Client: My target is lysine-specific demethylase 4B from Neoptera, possibly just one domain of it.

The target sequence is: MWKTTFAWHTEDMDLYSINYLHFGAPKTWYAIPPEHGRRLERLANGFFPTNYQSCQSFLRHKMSLISPQILRQYSIPCNKITQEAGEIMITFPYGYHAGFNHGFNCAESTNFATPRWVEYGKRATQCTCSKDMVKISMDTFVKRFQPDRYELWLRGEDIGPHPEDPRQTAAPMPSKMDLL

My starting minibinder, 74 residues long, is: EIKVKNLYAVDDDGSSITLRLLNPGLTRFERFVAAVAAFLSSDDDDDDEVFFFGDDGSIIVVNLNNPDVSFSFS

Structure prediction before any mutation:
Amino acid sequence: MWKTTFAWHTEDMDLYSINYLHFGAPKTWYAIPPEHGRRLERLANGFFPTNYQSCQSFLRHKMSLISPQILRQYSIPCNKITQEAGEIMITFPYGYHAGFNHGFNCAESTNFATPRWVEYGKRATQCTCSKDMVKISMDTFVKRFQPDRYELWLRGEDIGPHPEDPRQTAAPMPSKMDLL
Amino acid sequence: EIKVKNLYAVDDDGSSITLRLLNPGLTRFERFVAAVAAFLSSDDDDDDEVFFFGDDGSIIVVNLNNPDVSFSFS
């Protein structure tokens, strides 16, 4: 009877996700194109200033509900799709999504990466207020898939725009966790 | 062997894609590999490798041109 909701988020490390709906009631998804993800973040920071002050990546807490009507009011593109039992949903790197279940159902999901993802993972932000948040070591991925950038990245000299945000002009210097 | 024709796109809106599984007898891993292969084929992407993540933090590498050959590392 009660719809269950999932709040606006990207995946851990801004990975792809894949979701299979085994059986039961449908799942409705709202998805924002990755190239508009920064716009959602700016909107959310404005609506939840206390949360933002406490943690600059507070959306990763998966507790922030923003209605599609508000997104339309602020001209943020948002796609709606309803997933039925037997269907698979794939979300893109840095693709913000939210939604709800129409009732009881059973779904199974996991994350996956491709070489295209590596630049997103290098730049994914993390929650600063919890030590339980997921971080994946990027060293192997950058060395293997971006060998021409690897030494620059280690020195903090990996200049280039974020795939979805041209204002972000360089990859962050690797953290200690990236090098494990 | 994973067969791409067991899946089809239900919707493609540029931010996500929905596929319908035509063969529910596939294992969990085979199902996800088949779906990702279909997804990457439809985007005319030349990426040959996909990485899945195990619950224990392991990384499972799958080559889409030879999916029977996979390995993990952490």

What is the site like?

Consultant: It spans several strands, with adjoining loops and helices. Every structure and binding effect we discuss is a computer prediction rather than a measurement. The starting binder has no reliable placement on the target.

Client: Does changing the binder's Thr18 to Val and Arg28 to Phe bring stronger binding?

Consultant: No, predicted binding about matches the start. These substitutions make the second strand and the helix more hydrophobic, but the placement stays uncertain, and neither is kept.

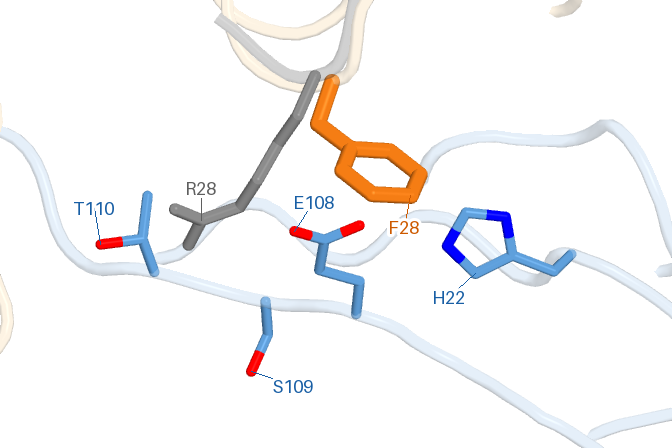
Binder Arg28 to Phe, with the old side chain gray, the new one orange, and target His22, Glu108, Ser109 and Thr110 blue. The close-ups each come from a single predicted structure, whose polar contacts are dashed; the text counts only contacts that most of the models share.

Client: Would Ser15 to Trp with Phe32 to Tyr give the target a stronger partner?

Consultant: No, a roughly equivalent one is predicted. A bulky loop residue and an extra hydroxyl on the helix yield no trustworthy contacts, so the start stands.

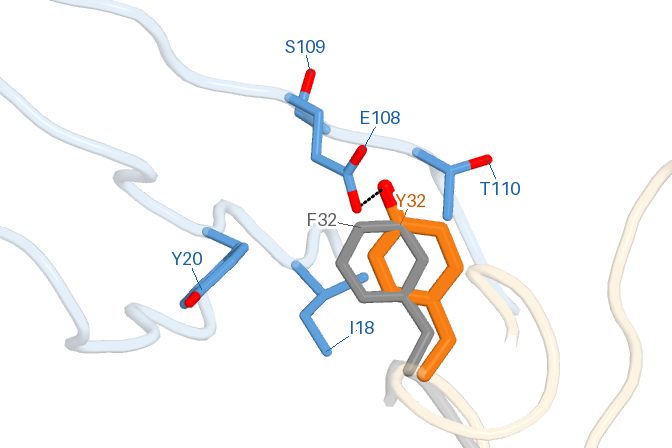
Binder Phe32 to Tyr, with target Ile18, Tyr20, Glu108 and Thr110.

Client: What is the verdict on Arg31 to Tyr, Glu49 to Phe and Phe53 to Met?

Consultant: Detrimental, as modelled. Two charges give way to rings, and the third strand loses its ring at position 53. Without a settled pose, contacts cannot explain the drop.

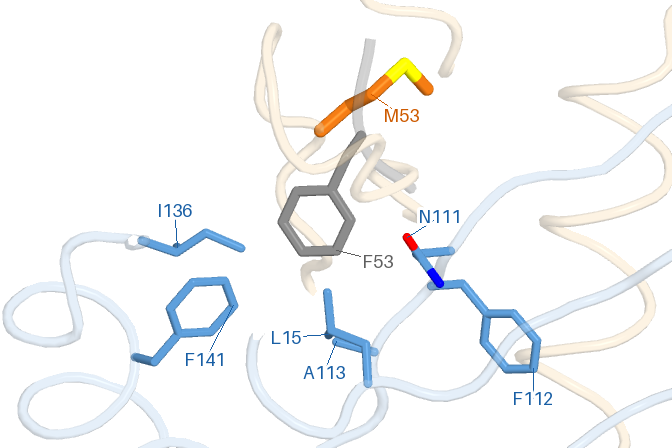
Binder Phe53 to Met, with target Leu15, Phe112, Ile136 and Phe141.

Client: Tell me what Ser16 to Gly, Phe32 to Tyr, Phe39 to Leu and Ser72 to Val do to affinity.

Consultant: They leave predicted affinity about unchanged. They alter a loop, the helix and the last strand without settling where the binder sits, and none carries forward.

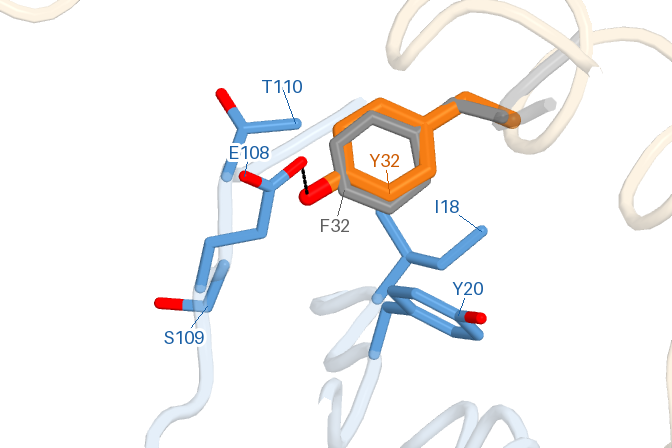
Binder Phe32 to Tyr, with target Ile18, Tyr20 and Glu108 through Thr110.

Client: Can I order Val10 to Ile, Phe51 to Asn and Phe53 to Met without losing binding?

Consultant: No, binding is expected to drop. The third strand gives up two aromatic rings, though there is no dependable interface to interpret.

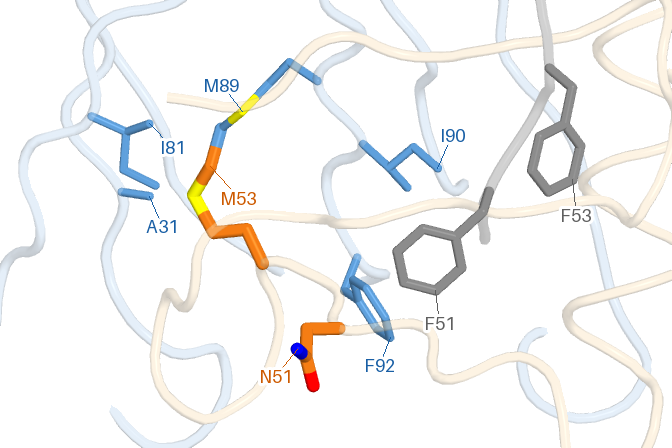
Binder Phe53 to Met and Phe51 to Asn, with the old binder laid onto the new pose, and target Ile81, Met89, Ile90 and Phe92.

Client: Is the variant with Ile17 to Ala, Asp47 to Glu and Phe52 to Glu a stronger binder?

Consultant: No, it is predicted to be weaker. Two strands lose hydrophobic bulk, but the pose is too uncertain to reveal a cause. The start remains the best design so far.

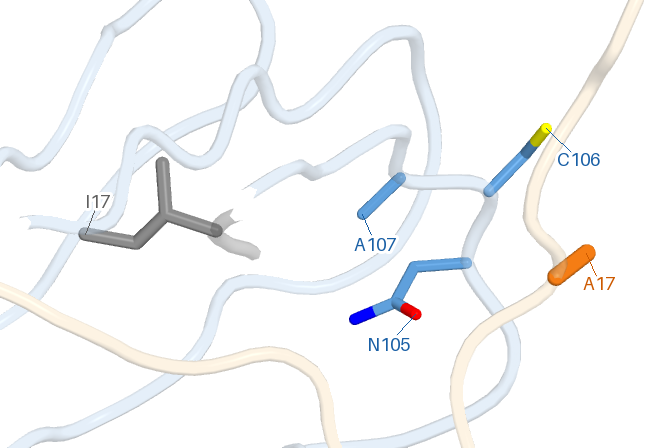
Binder Ile17 to Ala, with the old binder laid onto the new pose, and target Asn105, Cys106 and Ala107.

Client: Do Ser15 to Ala, Ile17 to Val and Thr18 to Arg strengthen binding?

Consultant: Yes, stronger binding is predicted, and this becomes the best design so far. There is now a credible pose. Binder Ala15, in a loop, rests against target Ala31, Ile32 and Pro33. In the second strand, Val17 makes a backbone hydrogen bond with target Ile90.

Binder Arg18 lies against target Ile81 and Met89, hydrogen-bonds to the Thr82 backbone and forms a salt bridge with Glu87. Arginine's long stem and charged tip plausibly suit this hydrophobic patch beside an acid, but the three substitutions share the credit.

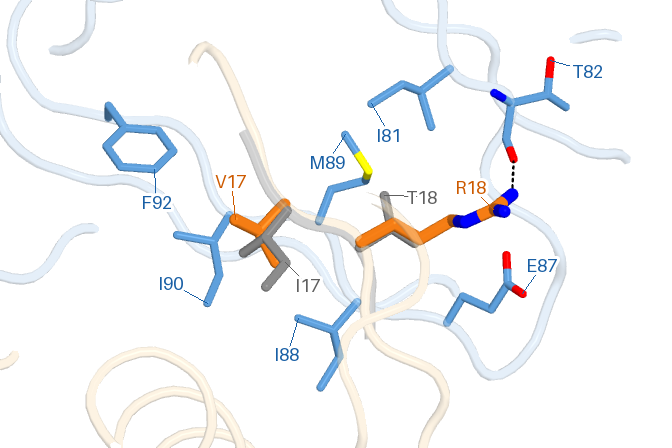
Binder Thr18 to Arg and Ile17 to Val, with target Ile81, Thr82, Glu87, Met89 and Ile90.

Client: Would Phe51 to Tyr and Phe53 to Tyr make that design a stronger partner?

Consultant: No, a weaker one, by prediction. Beforehand, binder Phe51 contacts target Ala113, Phe141 and Phe145, while binder Phe53 nestles among target Leu15, Phe112, Ile136 and Phe141. With both tyrosines, the pose becomes unreliable. Burying a hydroxyl without a partner is costly, which may be the trouble at one of these positions.

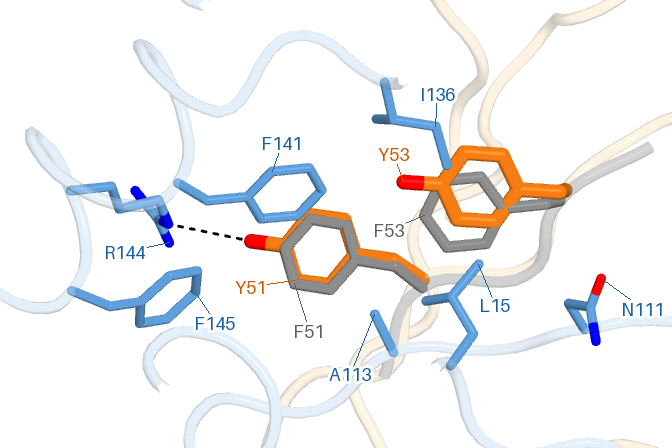
Binder Phe53 to Tyr and Phe51 to Tyr, with target Leu15, Ile136, Phe141 and Phe145.

Client: And the verdict on Asp13 to Gly with Val61 to Arg?

Consultant: Beneficial in the model, so both are kept. The contacts don't explain it. The binder's loop residue 13 loses its hold on target Asn79, and binder Arg61, where valine made no lasting contact, brings a like charge near target Arg144.

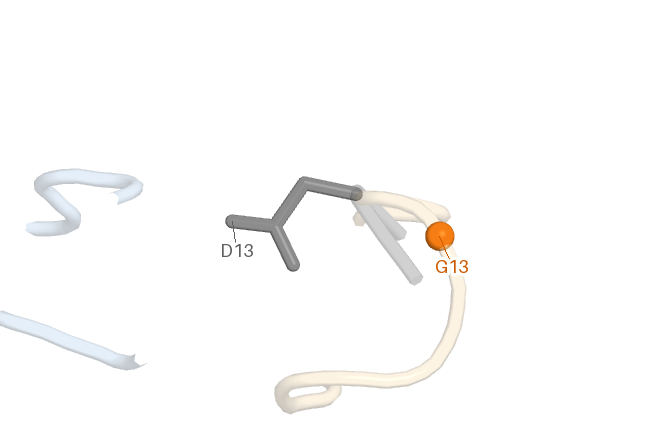
Binder Asp13 to Gly, with the old binder laid onto the new pose and no target residue close enough to draw.

Client: What do Gly14 to Gln and Ser16 to Leu do to affinity?

Consultant: They raise computed affinity, and both carry forward. In this binder loop, Ser16 touches only target Thr91, whereas leucine also reaches Trp29, Ala31, Ile81 and Met89. Binder Gln14 leans on target Phe92, which glycine only grazes. Covering more hydrophobic surface probably helps, even though binder Leu21 loses a backbone hydrogen bond to target Gly86.

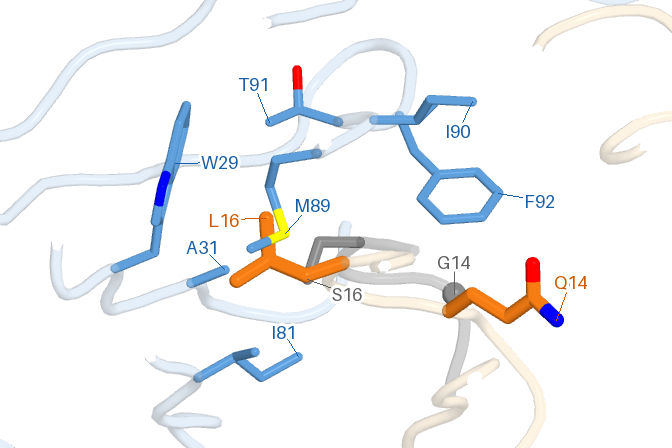
Binder Ser16 to Leu and Gly14 to Gln, with target Trp29, Ile81, Met89 and Phe92.

Client: Can I order Gln14 to Glu, Phe32 to Asn and Phe39 to His without sacrificing binding?

Consultant: No, predicted binding falls. On the binder's helix, Phe32 covers target Ile18, Tyr20 and Glu108 through Thr110, while asparagine keeps only Ile18. Binder His39 retains target Ile90 and Phe92 but loses Tyr16 and Phe112. Binder Glu14 also sits near another acid, target Glu35. Lost packing and repulsion could both contribute.

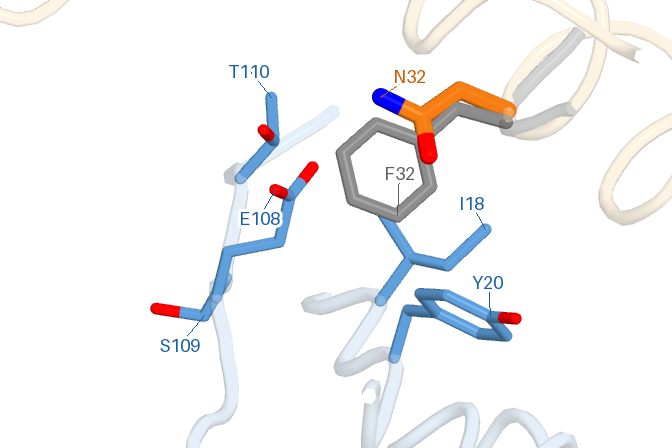
Binder Phe32 to Asn, with target Ile18, Tyr20, Glu108 and Thr110.

Client: Is the variant with Asp12 to Ser, Phe32 to Tyr and Asp43 to Thr stronger than the best design so far?

Consultant: Yes, stronger as modelled, and all three stay. Binder Tyr32 keeps a ring against target Ile18 and Thr110 and adds a hydrogen bond to Glu108. Binder Ser12 replaces an acid that brushes target Glu35, and binder Thr43 just skims target Phe92. Tyr32 also appears in two earlier neutral variants, so any benefit may depend on a settled pose or on the accompanying substitutions.

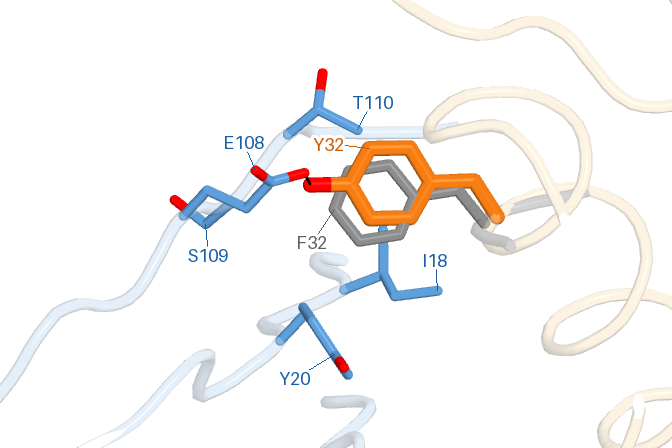
Binder Phe32 to Tyr, with target Ile18, Tyr20, Glu108 and Thr110.

Client: Do Asp45 to Ser, Phe51 to Tyr and Pro67 to Gly bring stronger binding?

Consultant: Yes, computed binding improves, making this the best design so far. Binder Tyr51 stays against target Phe141 and Phe145 and gains a hydrogen bond to Arg144. Binder Ser45 gives up a salt bridge to target Arg116, and position 67 has no stable contact either way. Since tyrosine is tolerated at 51, Tyr53 is the likelier culprit in the double-tyrosine variant.

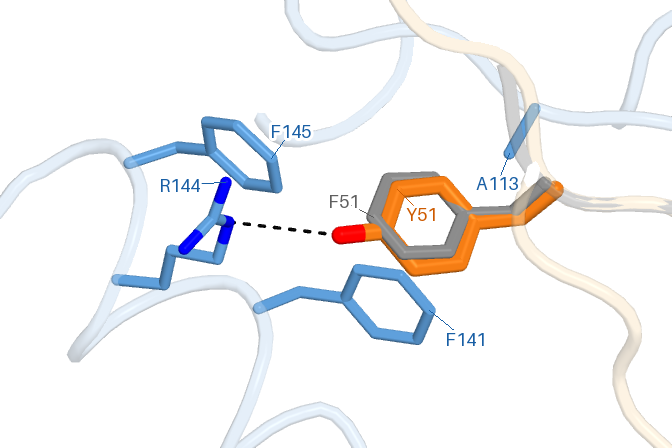
Binder Phe51 to Tyr, with target Ala113, Phe141, Arg144 and Phe145.

Client: Would Val36 to Thr with Asp47 to Asn give the target a stronger partner?

Consultant: No, a weaker one is expected. The binder's loop residue Asp47 hydrogen-bonds to target Thr114 and sits against Pro115 and Arg116. Asparagine loses that bond and hardly reaches them, perhaps because a negative charge suits the nearby arginine. Binder Thr36 still meets target Phe112, but brings a polar group to that ring, which may also cost something.

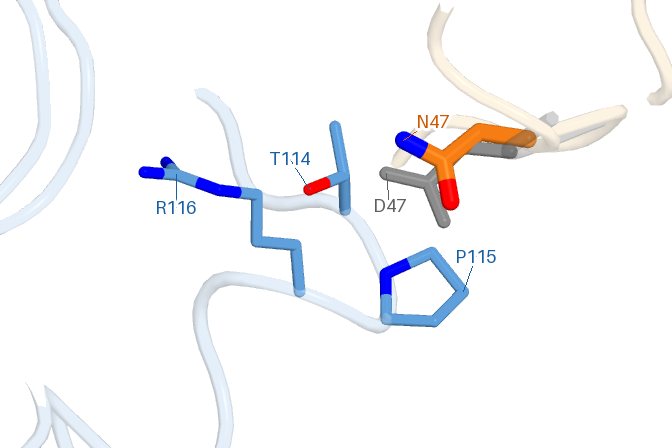
Binder Asp47 to Asn, with target Thr114, Pro115 and Arg116.

Client: Your verdict on Leu16 to Ile, Arg20 to Lys and Phe52 to Tyr?

Consultant: Detrimental, according to the prediction. Each looks conservative, yet each sheds contacts. Binder Ile16 no longer reaches target Ile81. Binder Lys20 lacks arginine's salt bridge to target Glu87 and its hydrogen bond to the Ala85 backbone. Binder Tyr52 keeps target Phe112 but loses Thr110. Exact shape seems to matter here.

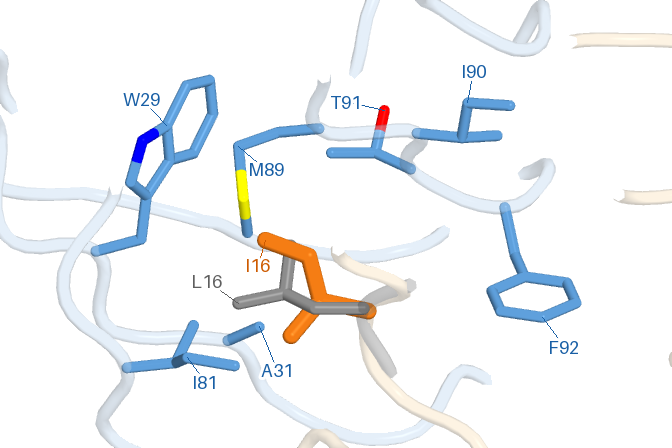
Binder Leu16 to Ile, with target Trp29, Ala31, Ile81 and Met89.

Client: Tell me how Val17 to Thr and Glu49 to Asp affect affinity.

Consultant: They lower predicted affinity. Binder Thr17 preserves the backbone bond to target Ile90 but loses valine's contact with Phe92. In the third strand, binder Glu49 reaches target Phe145 and forms a salt bridge with Arg144. Aspartate does neither, probably because it is one carbon shorter.

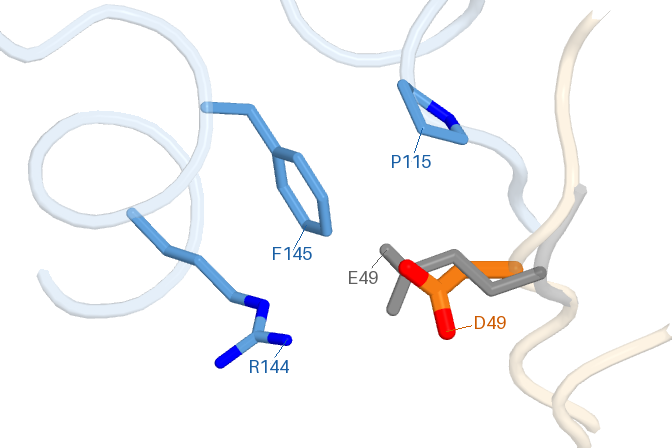
Binder Glu49 to Asp, with target Pro115, Arg144 and Phe145.

Client: Can I order Val10 to Ala, Leu19 to Gln, Ala35 to Asn and Phe53 to Tyr without losing binding?

Consultant: No, a large drop is predicted. Binder Tyr53 keeps only target Ile136, losing Leu15, Phe112, Ala113, Phe141 and the backbone bond to Asn111. Binder Gln19 and Asn35 put polar amides against the target's hydrophobic Ile88, and binder Ala10 loses target Asn79. Every variant replacing Phe53 fares worse, which suggests it matters, although none changes it alone.

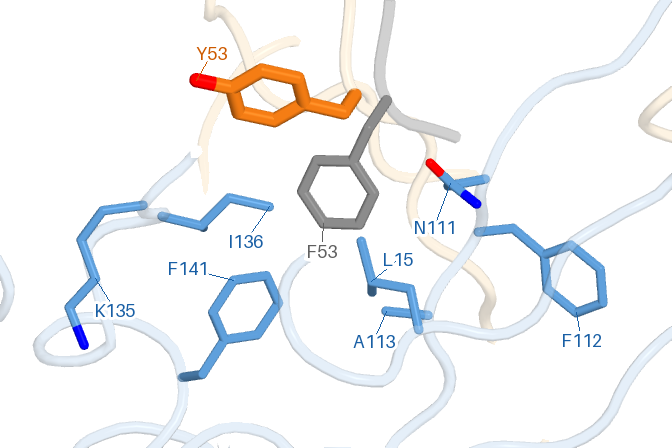
Binder Phe53 to Tyr, with target Leu15, Asn111, Phe112, Ile136 and Phe141.

Client: Is the variant with Leu19 to Val, Tyr51 to Phe, Asn66 to Thr and Ser74 to Gln a stronger binder?

Consultant: Yes, it is predicted to be stronger, and all four are kept. At the binder's end, where serine has no lasting contact, Gln74 meets target Ile136 and Ser137 and hydrogen-bonds to the latter's backbone. Binder Phe51 trades the hydrogen bond to target Arg144 for packing against Ala113. Binder Val19 keeps only its backbone bond to target Ile88, and binder Thr66 makes no stable contact. The new terminal contacts may help, but their effect isn't isolated.

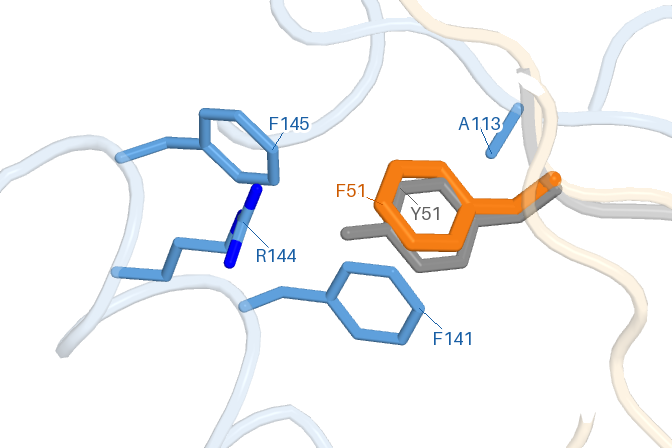
Binder Tyr51 to Phe, with target Ala113, Phe141, Arg144 and Phe145.

Client: Which design is best overall?

Consultant: That last one, which is predicted to bind far better than the start and has a confidently modelled interface.

Its sequence is: EIKVKNLYAVDSGQALVRVRLLNPGLTRFERYVAAVAAFLSSTDSDDDEVFFFGDDGSIIRVNLNTGDVSFSFQ

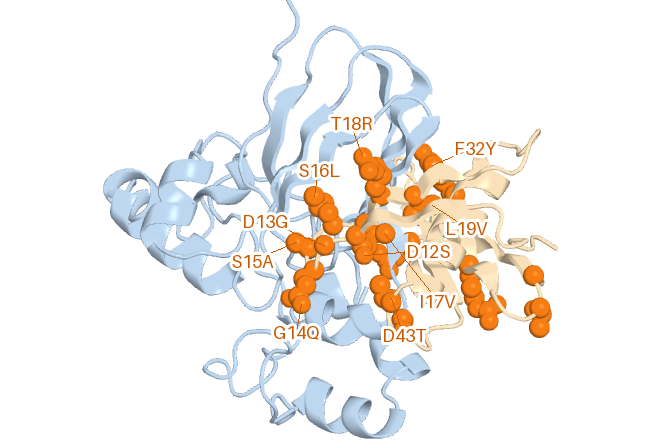
The whole final complex, with the target pale blue, the binder pale orange, and side chains that differ from the start as orange spheres.

Client: So what does this target want from a binder?

Consultant: The predictions favor two binder strands pairing with the target's backbone: Val17 and Val19 with target Ile90 and Ile88, and binder Phe51 and Phe53 with target Ala113 and Asn111.

Around those pairings, they favor well-fitted hydrophobic side chains on the binder: alanine at 15, leucine at 16, valine at 17 and 36, and phenylalanine at 39, 52 and especially 53. Position 32 suits an aromatic ring, with tyrosine able to bond to target Glu108, while binder position 51 accepts phenylalanine or tyrosine.

For polar contacts, they favor binder Arg18 and Arg20 at target Glu87, binder Arg28 at target Glu108, binder Asp46 and Asp47 near target Arg116, binder Glu49 at target Arg144, and binder Gln74 at target Ser137.

They argue against replacing the binder's Phe53, putting polar groups on its hydrophobic contacts, and shortening or neutralizing the charged side chains at 20, 47 and 49. Because the substitutions come in groups, each preference for a single position remains an inference.